User: I have a 72-residue minibinder and its target, a bacterial 8-oxo-dGTP diphosphatase.

Target: MRRAEVYRFGLTNFRVVNAFLENAEGKLWIPRRTAEKKLIPLGLDTSMGGHVKSGETYEEAFARELQEELGLELMNVNWNEIGYLSPHMDGVTAFMKVYRIEMDSTPPYNRHDFIEAFWLTPKEIRKKLNEGDCGKDDLSRLLDRFYGD

Starting binder: SSEEEEEYRREARKALKKMRKVFEKFEEKSDAGEKVSGLALKLLSMMKELSRKFPDDPEAAALSAEVYEAIK

In silico complex, binder last:
Amino acid sequence: MRRAEVYRFGLTNFRVVNAFLENAEGKLWIPRRTAEKKLIPLGLDTSMGGHVKSGETYEEAFARELQEELGLELMNVNWNEIGYLSPHMDGVTAFMKVYRIEMDSTPPYNRHDFIEAFWLTPKEIRKKLNEGDCGKDDLSRLLDRFYGD
Amino acid sequence: SSEEEEEYRREARKALKKMRKVFEKFEEKSDAGEKVSGLALKLLSMMKELSRKFPDDPEAAALSAEVYEAIK
Repeated sequence: MRRAEVYRFGLTNFRVVNAFLENAEGKLWIPRRTAEKKLIPLGLDTSMGGHVKSGETYEEAFARELQEELGLELMNVNWNEIGYLSPHMDGVTAFMKVYRIEMDSTPPYNRHDFIEAFWLTPKEIRKKLNEGDCGKDDLSRLLDRFYGD
Repeated sequence: SSEEEEEYRREARKALKKMRKVFEKFEEKSDAGEKVSGLALKLLSMMKELSRKFPDDPEAAALSAEVYEAIK
């Protein structure tokens, strides 16, 4: 399968999903990874993210990760896809779909994944990253793409 | 051309072999309770390059998925 066809179909690609929870005030729910994480321990992350398993669609992975990390059922939340990104076009780590969830309350998040979280505007997130917090690798790029000032 | 495809596959095999060696080191240190954050970042960088250079290689996708689950 040629590279262009791989982008269209995504059949053999390493694929991930990411999401942002956004409240009515325009703040994003931004968790801090636990100290036990191998990658970027104690760093800031997107609201939810994970690998799309073989045989899953992006939406199936989104629903599964939403339940696993945030304790939420996809059928009970207002959501939409906000973008599709690729390593070639966008410099991200994997082929990915990015989702937005409208939500005003803190989800019952998995304490094995996150130790704390904040409701922050995109500007406030950038400030934390500039003042010494580390971000998971695609966080800044996704903020710039979808929540640029 | 078939020469370009053979070189592509050879380069993919080489990249996969390199990443497997780093992943084995990560696993050894992780099992020993040692710090692995530097190796995790190195592996993430290698996965990014595999996705860029070899997007249609199913073995690259499979290894990347395995590594991602271990380092996340």

How does the design sit?

Expert: It has three helices, and the second and third make most of the contacts. Binder Ala40, Leu41 and Leu44 gather around target Leu39, while binder Met47, Ser64 and Tyr68 meet target Phe14. Binder Phe26 and Val36 lie against target Lys38. Every structure and outcome here is a model's prediction, untested by experiment.

User: What does p.Asp56Gly do to the binder?

Expert: It outperforms the start in silico and becomes the incumbent, the design to beat. In the loop between helices 2 and 3, Asp56 rests against target Val6, whereas glycine makes a backbone hydrogen bond to target Asn13. Dropping the side chain may let the loop settle closer.

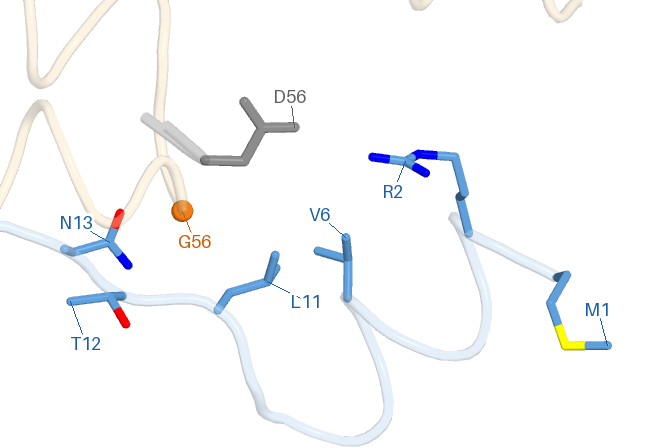
Binder p.Asp56Gly near target Val6, Thr12 and Asn13, with the old side chain gray, the new orange and target residues blue. In every panel, a dashed line is a polar contact in that particular model; the text follows the consensus of the predictions, so the two can differ.

User: What about p.Ser1Ile with p.Val36Thr?

Expert: The predicted effect is negative. Binder position 1 has no lasting contact either way. At loop position 36, threonine only grazes target Lys38, and binder Ser37 loses its hydrogen bond to that lysine's backbone. Valine may better suit the lysine's hydrocarbon stem, though neither swap is tested alone.

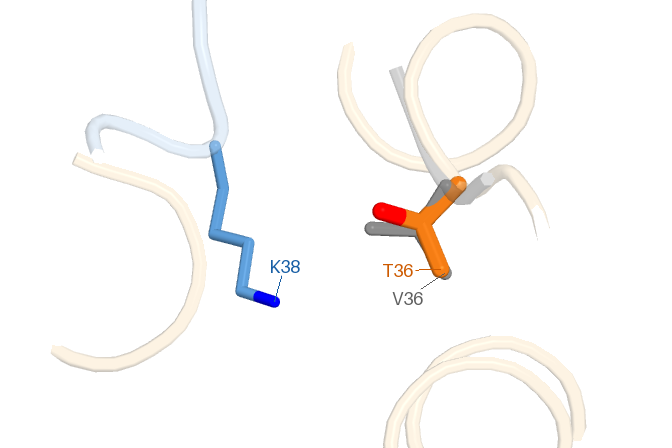
Binder p.Val36Thr beside target Lys38.

User: And p.Glu69Thr?

Expert: This candidate comes out behind in the prediction. In the incumbent, Glu69 on helix 3 touches target His51 and hydrogen-bonds to it. Threonine hardly makes contact, probably because it lacks the reach and the carboxylate.

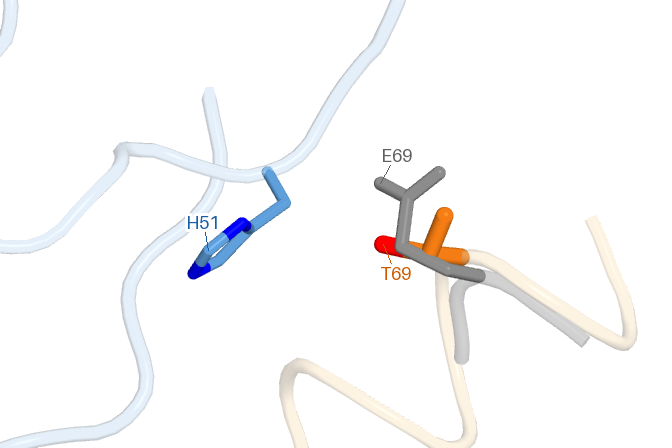
Binder p.Glu69Thr beside target His51.

User: How does p.Ser64Trp fare?

Expert: It is computed to be strongly unfavorable. Ser64 on helix 3 touches target Phe14, and tryptophan also reaches target Val16, His51 and Ala94. However, binder Leu44 leaves target Thr93, and the hydrogen bond from binder Ser37 disappears. The bulky ring may wedge the surfaces out of alignment.

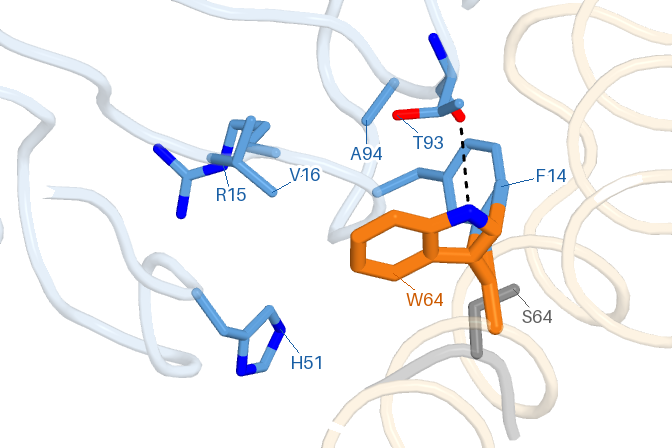
Binder p.Ser64Trp among target Phe14, Val16, His51 and Ala94.

User: What happens with p.Glu69Leu?

Expert: It underperforms badly in silico. Leucine cannot replace glutamate's hydrogen bond to target His51 and keeps no consistent contact. Together with the threonine result, this suggests the histidine prefers a well-placed acceptor.

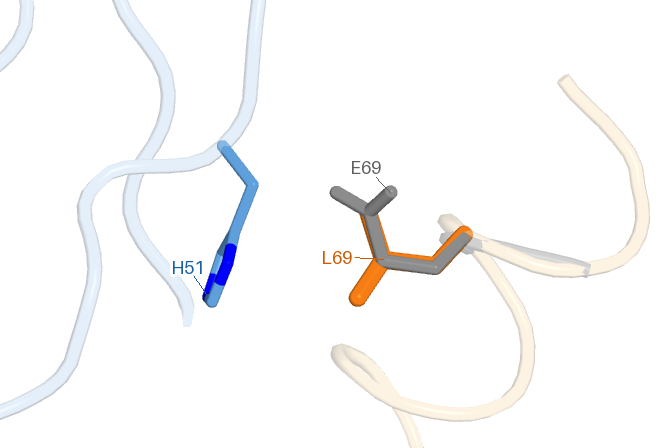
Binder p.Glu69Leu near target His51.

User: And p.Lys48Thr together with p.Tyr68Leu?

Expert: The pair is expected to reduce affinity sharply, and the binder cannot be placed reliably. In the incumbent, Lys48 on helix 2 runs along target Gly91, Val92 and Thr93, hydrogen-bonding to the Gly91 backbone. Binder Tyr68 on helix 3 meets target Phe14 and His51 and hydrogen-bonds to target Lys136. Shortening either could cost an anchor, but their effects cannot be separated.

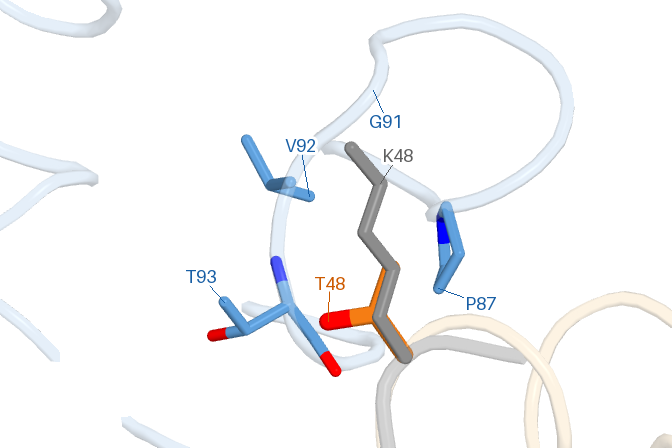
Binder p.Lys48Thr, overlaid on the earlier design's pose, near target Gly91, Val92 and Thr93.

User: What about p.Ser30Asp with p.Asp57Ser?

Expert: The predicted effect is positive, so both swaps join Gly56 in the incumbent. Ser30 on helix 1 only brushes target Lys38, while aspartate sits against it and forms a salt bridge. Binder loop position 57 skims target Thr12 before and after. The charge pairing is a plausible cause, though it is not isolated. Binder Ser37 loses its hydrogen bond here too, so that bond appears dispensable.

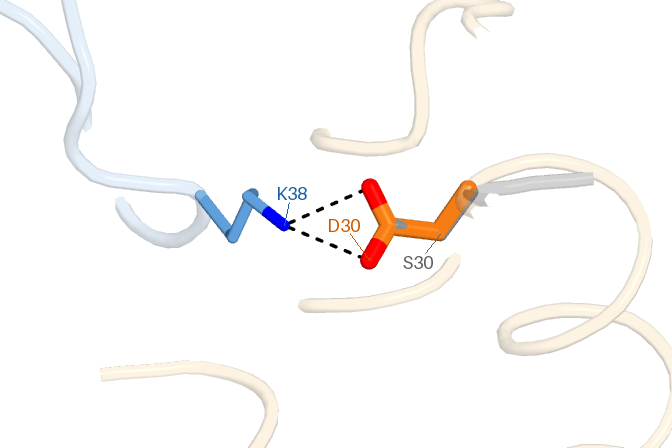
Binder p.Ser30Asp beside target Lys38.

User: How does p.Met47Phe compare?

Expert: It comes out far behind in the prediction. Both side chains contact target Phe14 from helix 2, but binder Leu41 now loses target Ile40, and binder Glu69 no longer nestles against target His51. A rigid ring may fit this space poorly and disturb the wider interface.

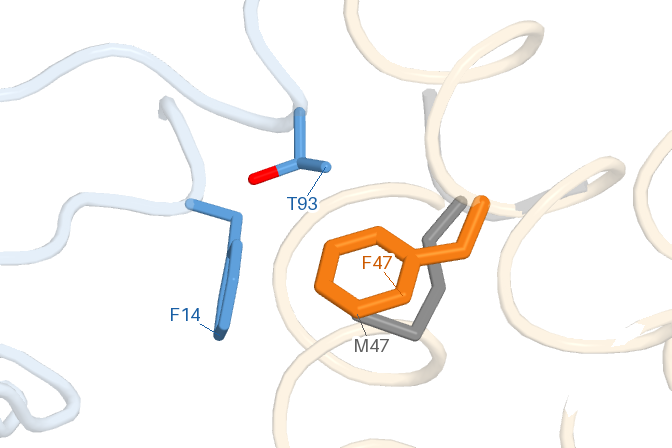
Binder p.Met47Phe near target Phe14 and Thr93.

User: And p.Pro55Lys with p.Glu69Gln?

Expert: This candidate is computed to be highly unfavorable. Loop residue Pro55 rests against target Met1 and His88, whereas lysine only skims His88. Gln69 loses the hydrogen bond to target His51. Binder Ala61 gains contact with target Thr12, but binder Gly56 loses its backbone bond there. A looser loop, the missing acid or both could be responsible.

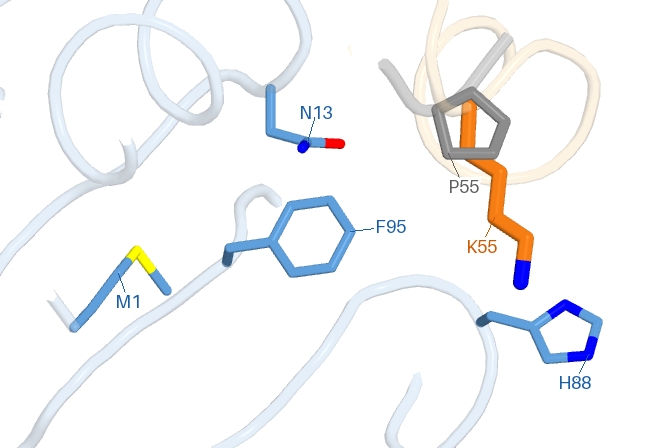
Binder p.Pro55Lys near target Met1 and His88.

User: What does p.Gly56Asp do at this stage?

Expert: The reversal underperforms in silico. The incumbent's Gly56 makes backbone hydrogen bonds to target Thr12 and Asn13, while aspartate finds no stable partner. Binder Glu69 also fits less closely against target His51. This agrees with the earlier hint that aspartate hinders the loop's approach.

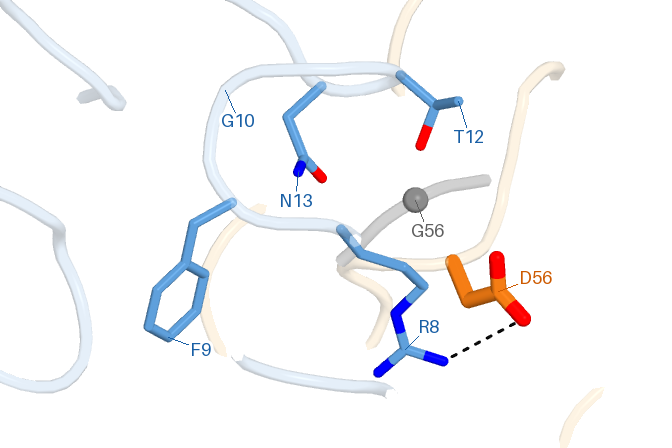
Binder p.Gly56Asp near target Thr12 and Asn13.

User: What about p.Ala65Val plus p.Glu69Thr?

Expert: Together they are expected to reduce affinity. On helix 3, valine touches target Phe14 just as alanine does, while Thr69 again gives up the bond to target His51. Threonine alone was already unfavorable in an earlier incumbent, so valine need not be at fault.

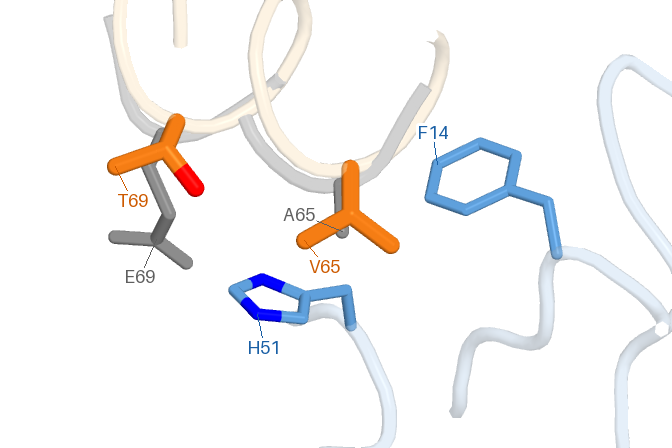
Binder p.Ala65Val and p.Glu69Thr beside target Phe14 and His51.

User: And p.Met47Ile with p.Gly56Ala?

Expert: The predicted effect is neutral, and the incumbent stays. Ile47 keeps methionine's contact with target Phe14. Ala56 only brushes target Thr12 and Asn13, without glycine's hydrogen bonds. Either both swaps are tolerated or one offsets the other, so those bonds may not be essential.

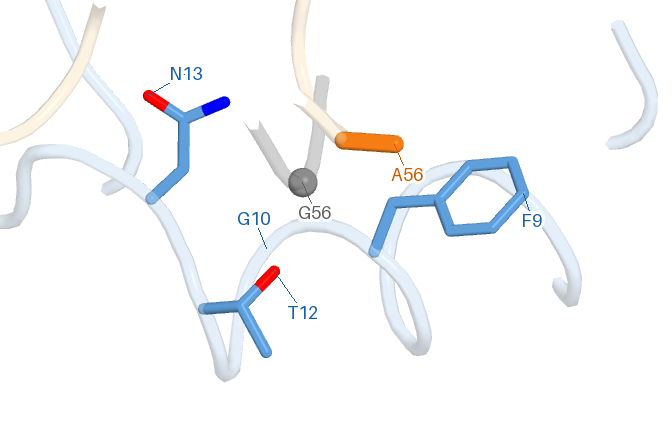
Binder p.Gly56Ala near target Thr12 and Asn13.

User: How do p.Ser51Gln and p.Lys72Asp fare together?

Expert: They underperform by a wide margin in silico. On helix 2, Gln51 keeps serine's contact with target Pro87 and adds target Phe14. At the binder's tail, Asp72 forms salt bridges with target Arg33 and Lys136, where lysine made only glancing contacts. Yet binder Gly56 loses its bond to target Asn13, and binder Glu69 eases away from target His51. Crowding by glutamine is possible, but the pair leaves the cause open.

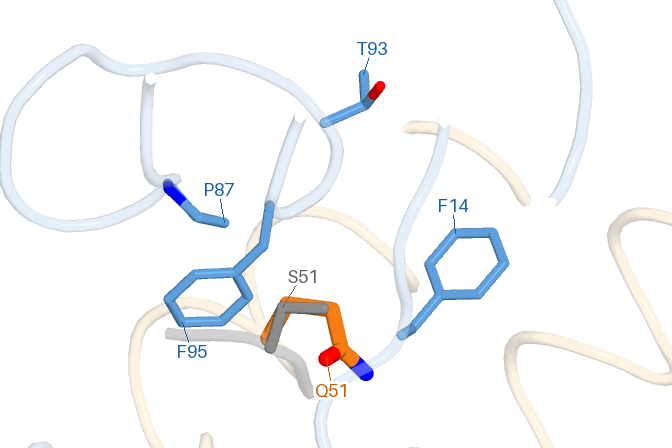
Binder p.Ser51Gln among target Phe14, Pro87 and Phe95.

User: What happens with p.Arg52Ile?

Expert: It is expected to enhance affinity and is carried into the incumbent. Arg52 on helix 2 makes a backbone hydrogen bond to target His88. Isoleucine instead lies against target Pro87 and His88, and binder Ser51 gains contact with target Phe95. A compact hydrophobic side chain probably suits those rings better than a long, charged one.

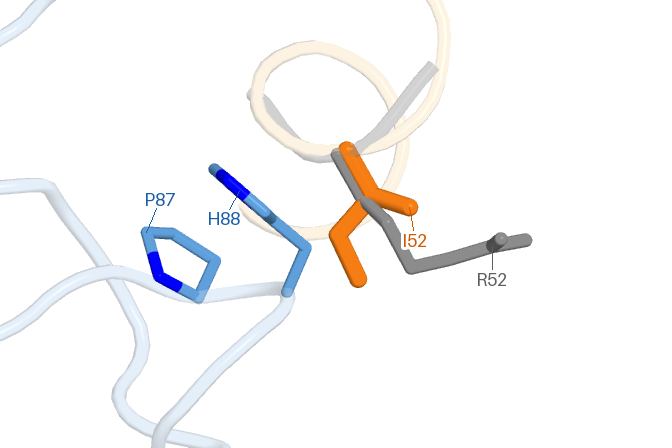
Binder p.Arg52Ile beside target Pro87 and His88.

User: And p.Glu69Asp?

Expert: It comes out about level in the prediction, so Glu69 stays. Aspartate preserves the hydrogen bond to target His51, which threonine, leucine and glutamine all lose. The carboxylate seems to matter more than the exact length.

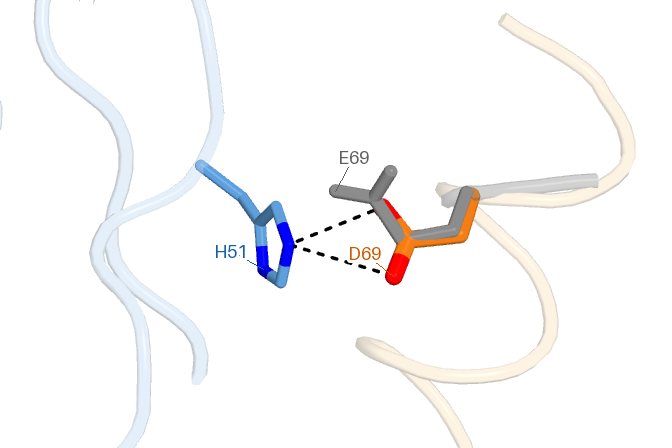
Binder p.Glu69Asp beside target His51.

User: What about p.Leu44Arg with p.Tyr68His?

Expert: The pair is computed to make little difference and is not kept. On helix 2, Arg44 retains leucine's contacts with target Leu39, Thr93 and Asp137, adding a hydrogen bond to Thr93 and a salt bridge to Asp137. Binder His68 keeps tyrosine's contacts with target Phe14 and His51, and binder Lys72 gains a backbone bond to target Lys38. The smaller ring, or the cost of stripping water from arginine, may cancel the gains.

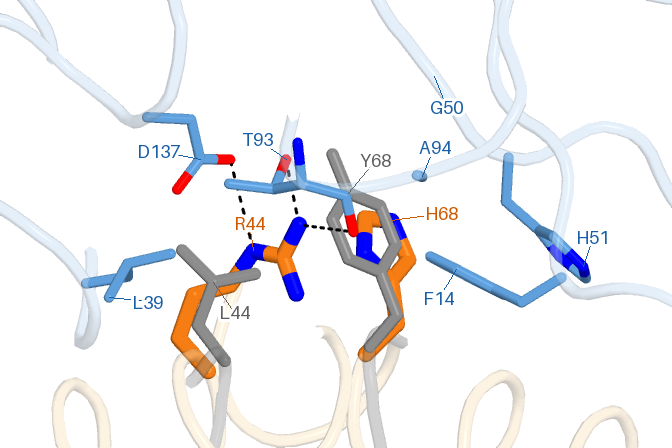
Binder p.Leu44Arg and p.Tyr68His near target Phe14, Leu39, His51, Thr93 and Asp137.

User: How does p.Lys48Tyr do?

Expert: Its predicted effect is negative. Tyrosine keeps target Val92 and Thr93, reaches target Pro87 and removes a like charge near target Arg141, but loses the bond to target Gly91. Binder Ser51 also leaves target Phe95. Binder Ile52 and Pro55 gain interactions with target His88, as does binder Gly56 with target Thr12. Lysine's bond to the backbone may be worth more than these additions.

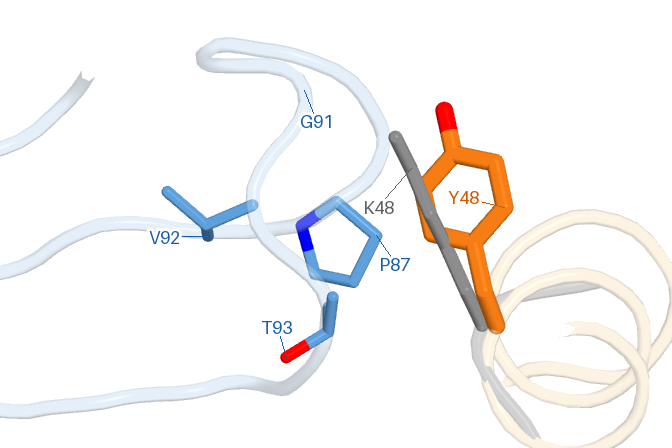
Binder p.Lys48Tyr near target Pro87, Gly91, Val92 and Thr93.

User: And p.Leu41Lys with p.Leu44Asp?

Expert: This candidate comes out behind in the prediction. On helix 2, Lys41 keeps target Ile40 but loses target Leu39. Binder Asp44 keeps Leu39, loses target Thr93 and puts a negative charge near target Asp137. Binder Ala40 and Tyr68 gain target Lys38 and Gly50 respectively, while binder Ser51 loses target Phe95. Reduced hydrophobic cover and charge repulsion could both contribute.

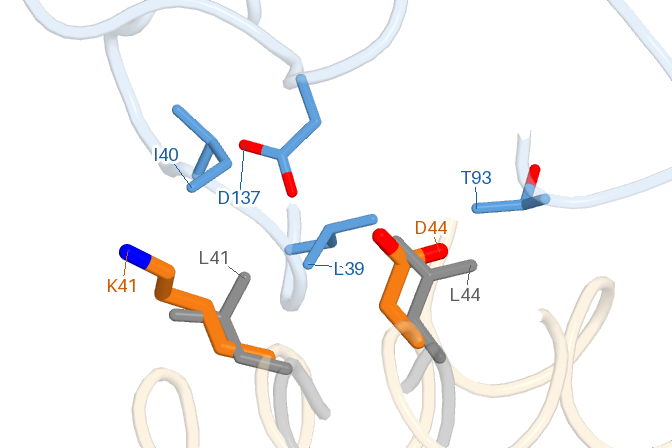
Binder p.Leu41Lys and p.Leu44Asp near target Leu39, Ile40, Thr93 and Asp137.

User: What does p.Arg9Trp do?

Expert: It is computed to be very unfavorable, leaving the binder's placement uncertain. Arg9 on helix 1 has no persistent contact with the target, so the contacts do not explain this result.

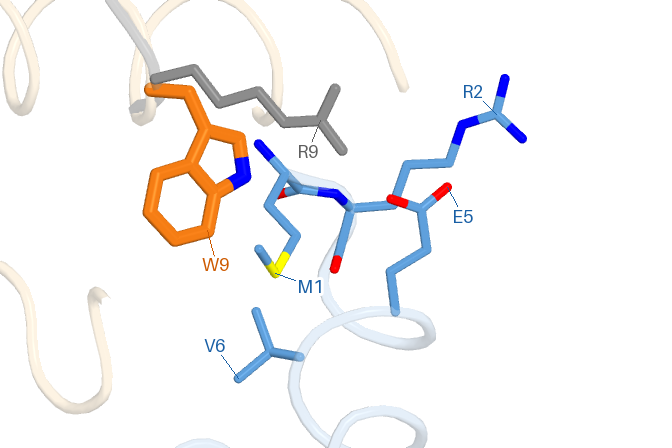
Binder p.Arg9Trp, overlaid on the earlier design's pose, near target Met1, Arg2, Glu5 and Val6.

User: Which design is best overall?

Expert: The incumbent carrying p.Ser30Asp, p.Arg52Ile, p.Asp56Gly and p.Asp57Ser. It far outperforms the start in silico, and its interface is predicted with confidence.

Final binder: SSEEEEEYRREARKALKKMRKVFEKFEEKDDAGEKVSGLALKLLSMMKELSIKFPGSPEAAALSAEVYEAIK

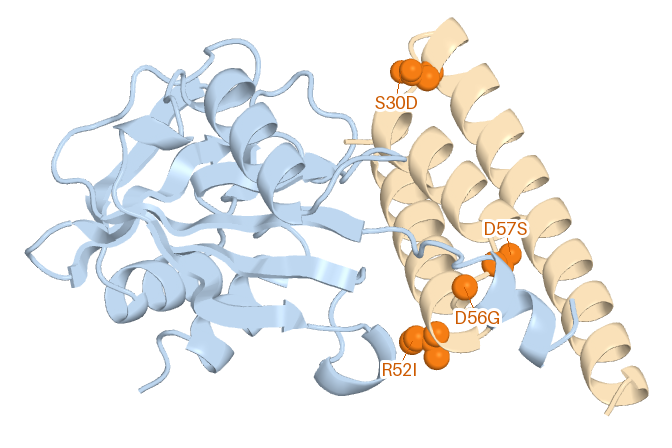
The final complex, with the target pale blue, the binder pale orange and side chains that differ from the start as orange spheres.

User: So what does this target want from a binder?

Expert: The predictions favor a close fit around target Phe14: flexible methionine at binder 47, possibly isoleucine, a small residue at 64 and an aromatic ring at 68. They favor hydrophobic side chains at binder 41 and 44 over target Leu39, although arginine at 44 is tolerated in one pairing. Isoleucine at binder 52 suits target Pro87 and His88, and glycine at binder 56 suits the loop holding target Asn13.

The favored polar partners are an acid at binder 69 for target His51 and lysine at binder 48 for the backbone of target Gly91. An acid at binder 30 for target Lys38 also looks useful, though it is only seen alongside Ser57.

On the binder, the predictions argue against large rings at 9, 47, 48 and 64, aspartate at 56, removing the acid at 69, and probably an acid at 44 facing target Asp137. Extra contacts are not enough, since several candidates gain them while loosening the fit elsewhere and come out behind.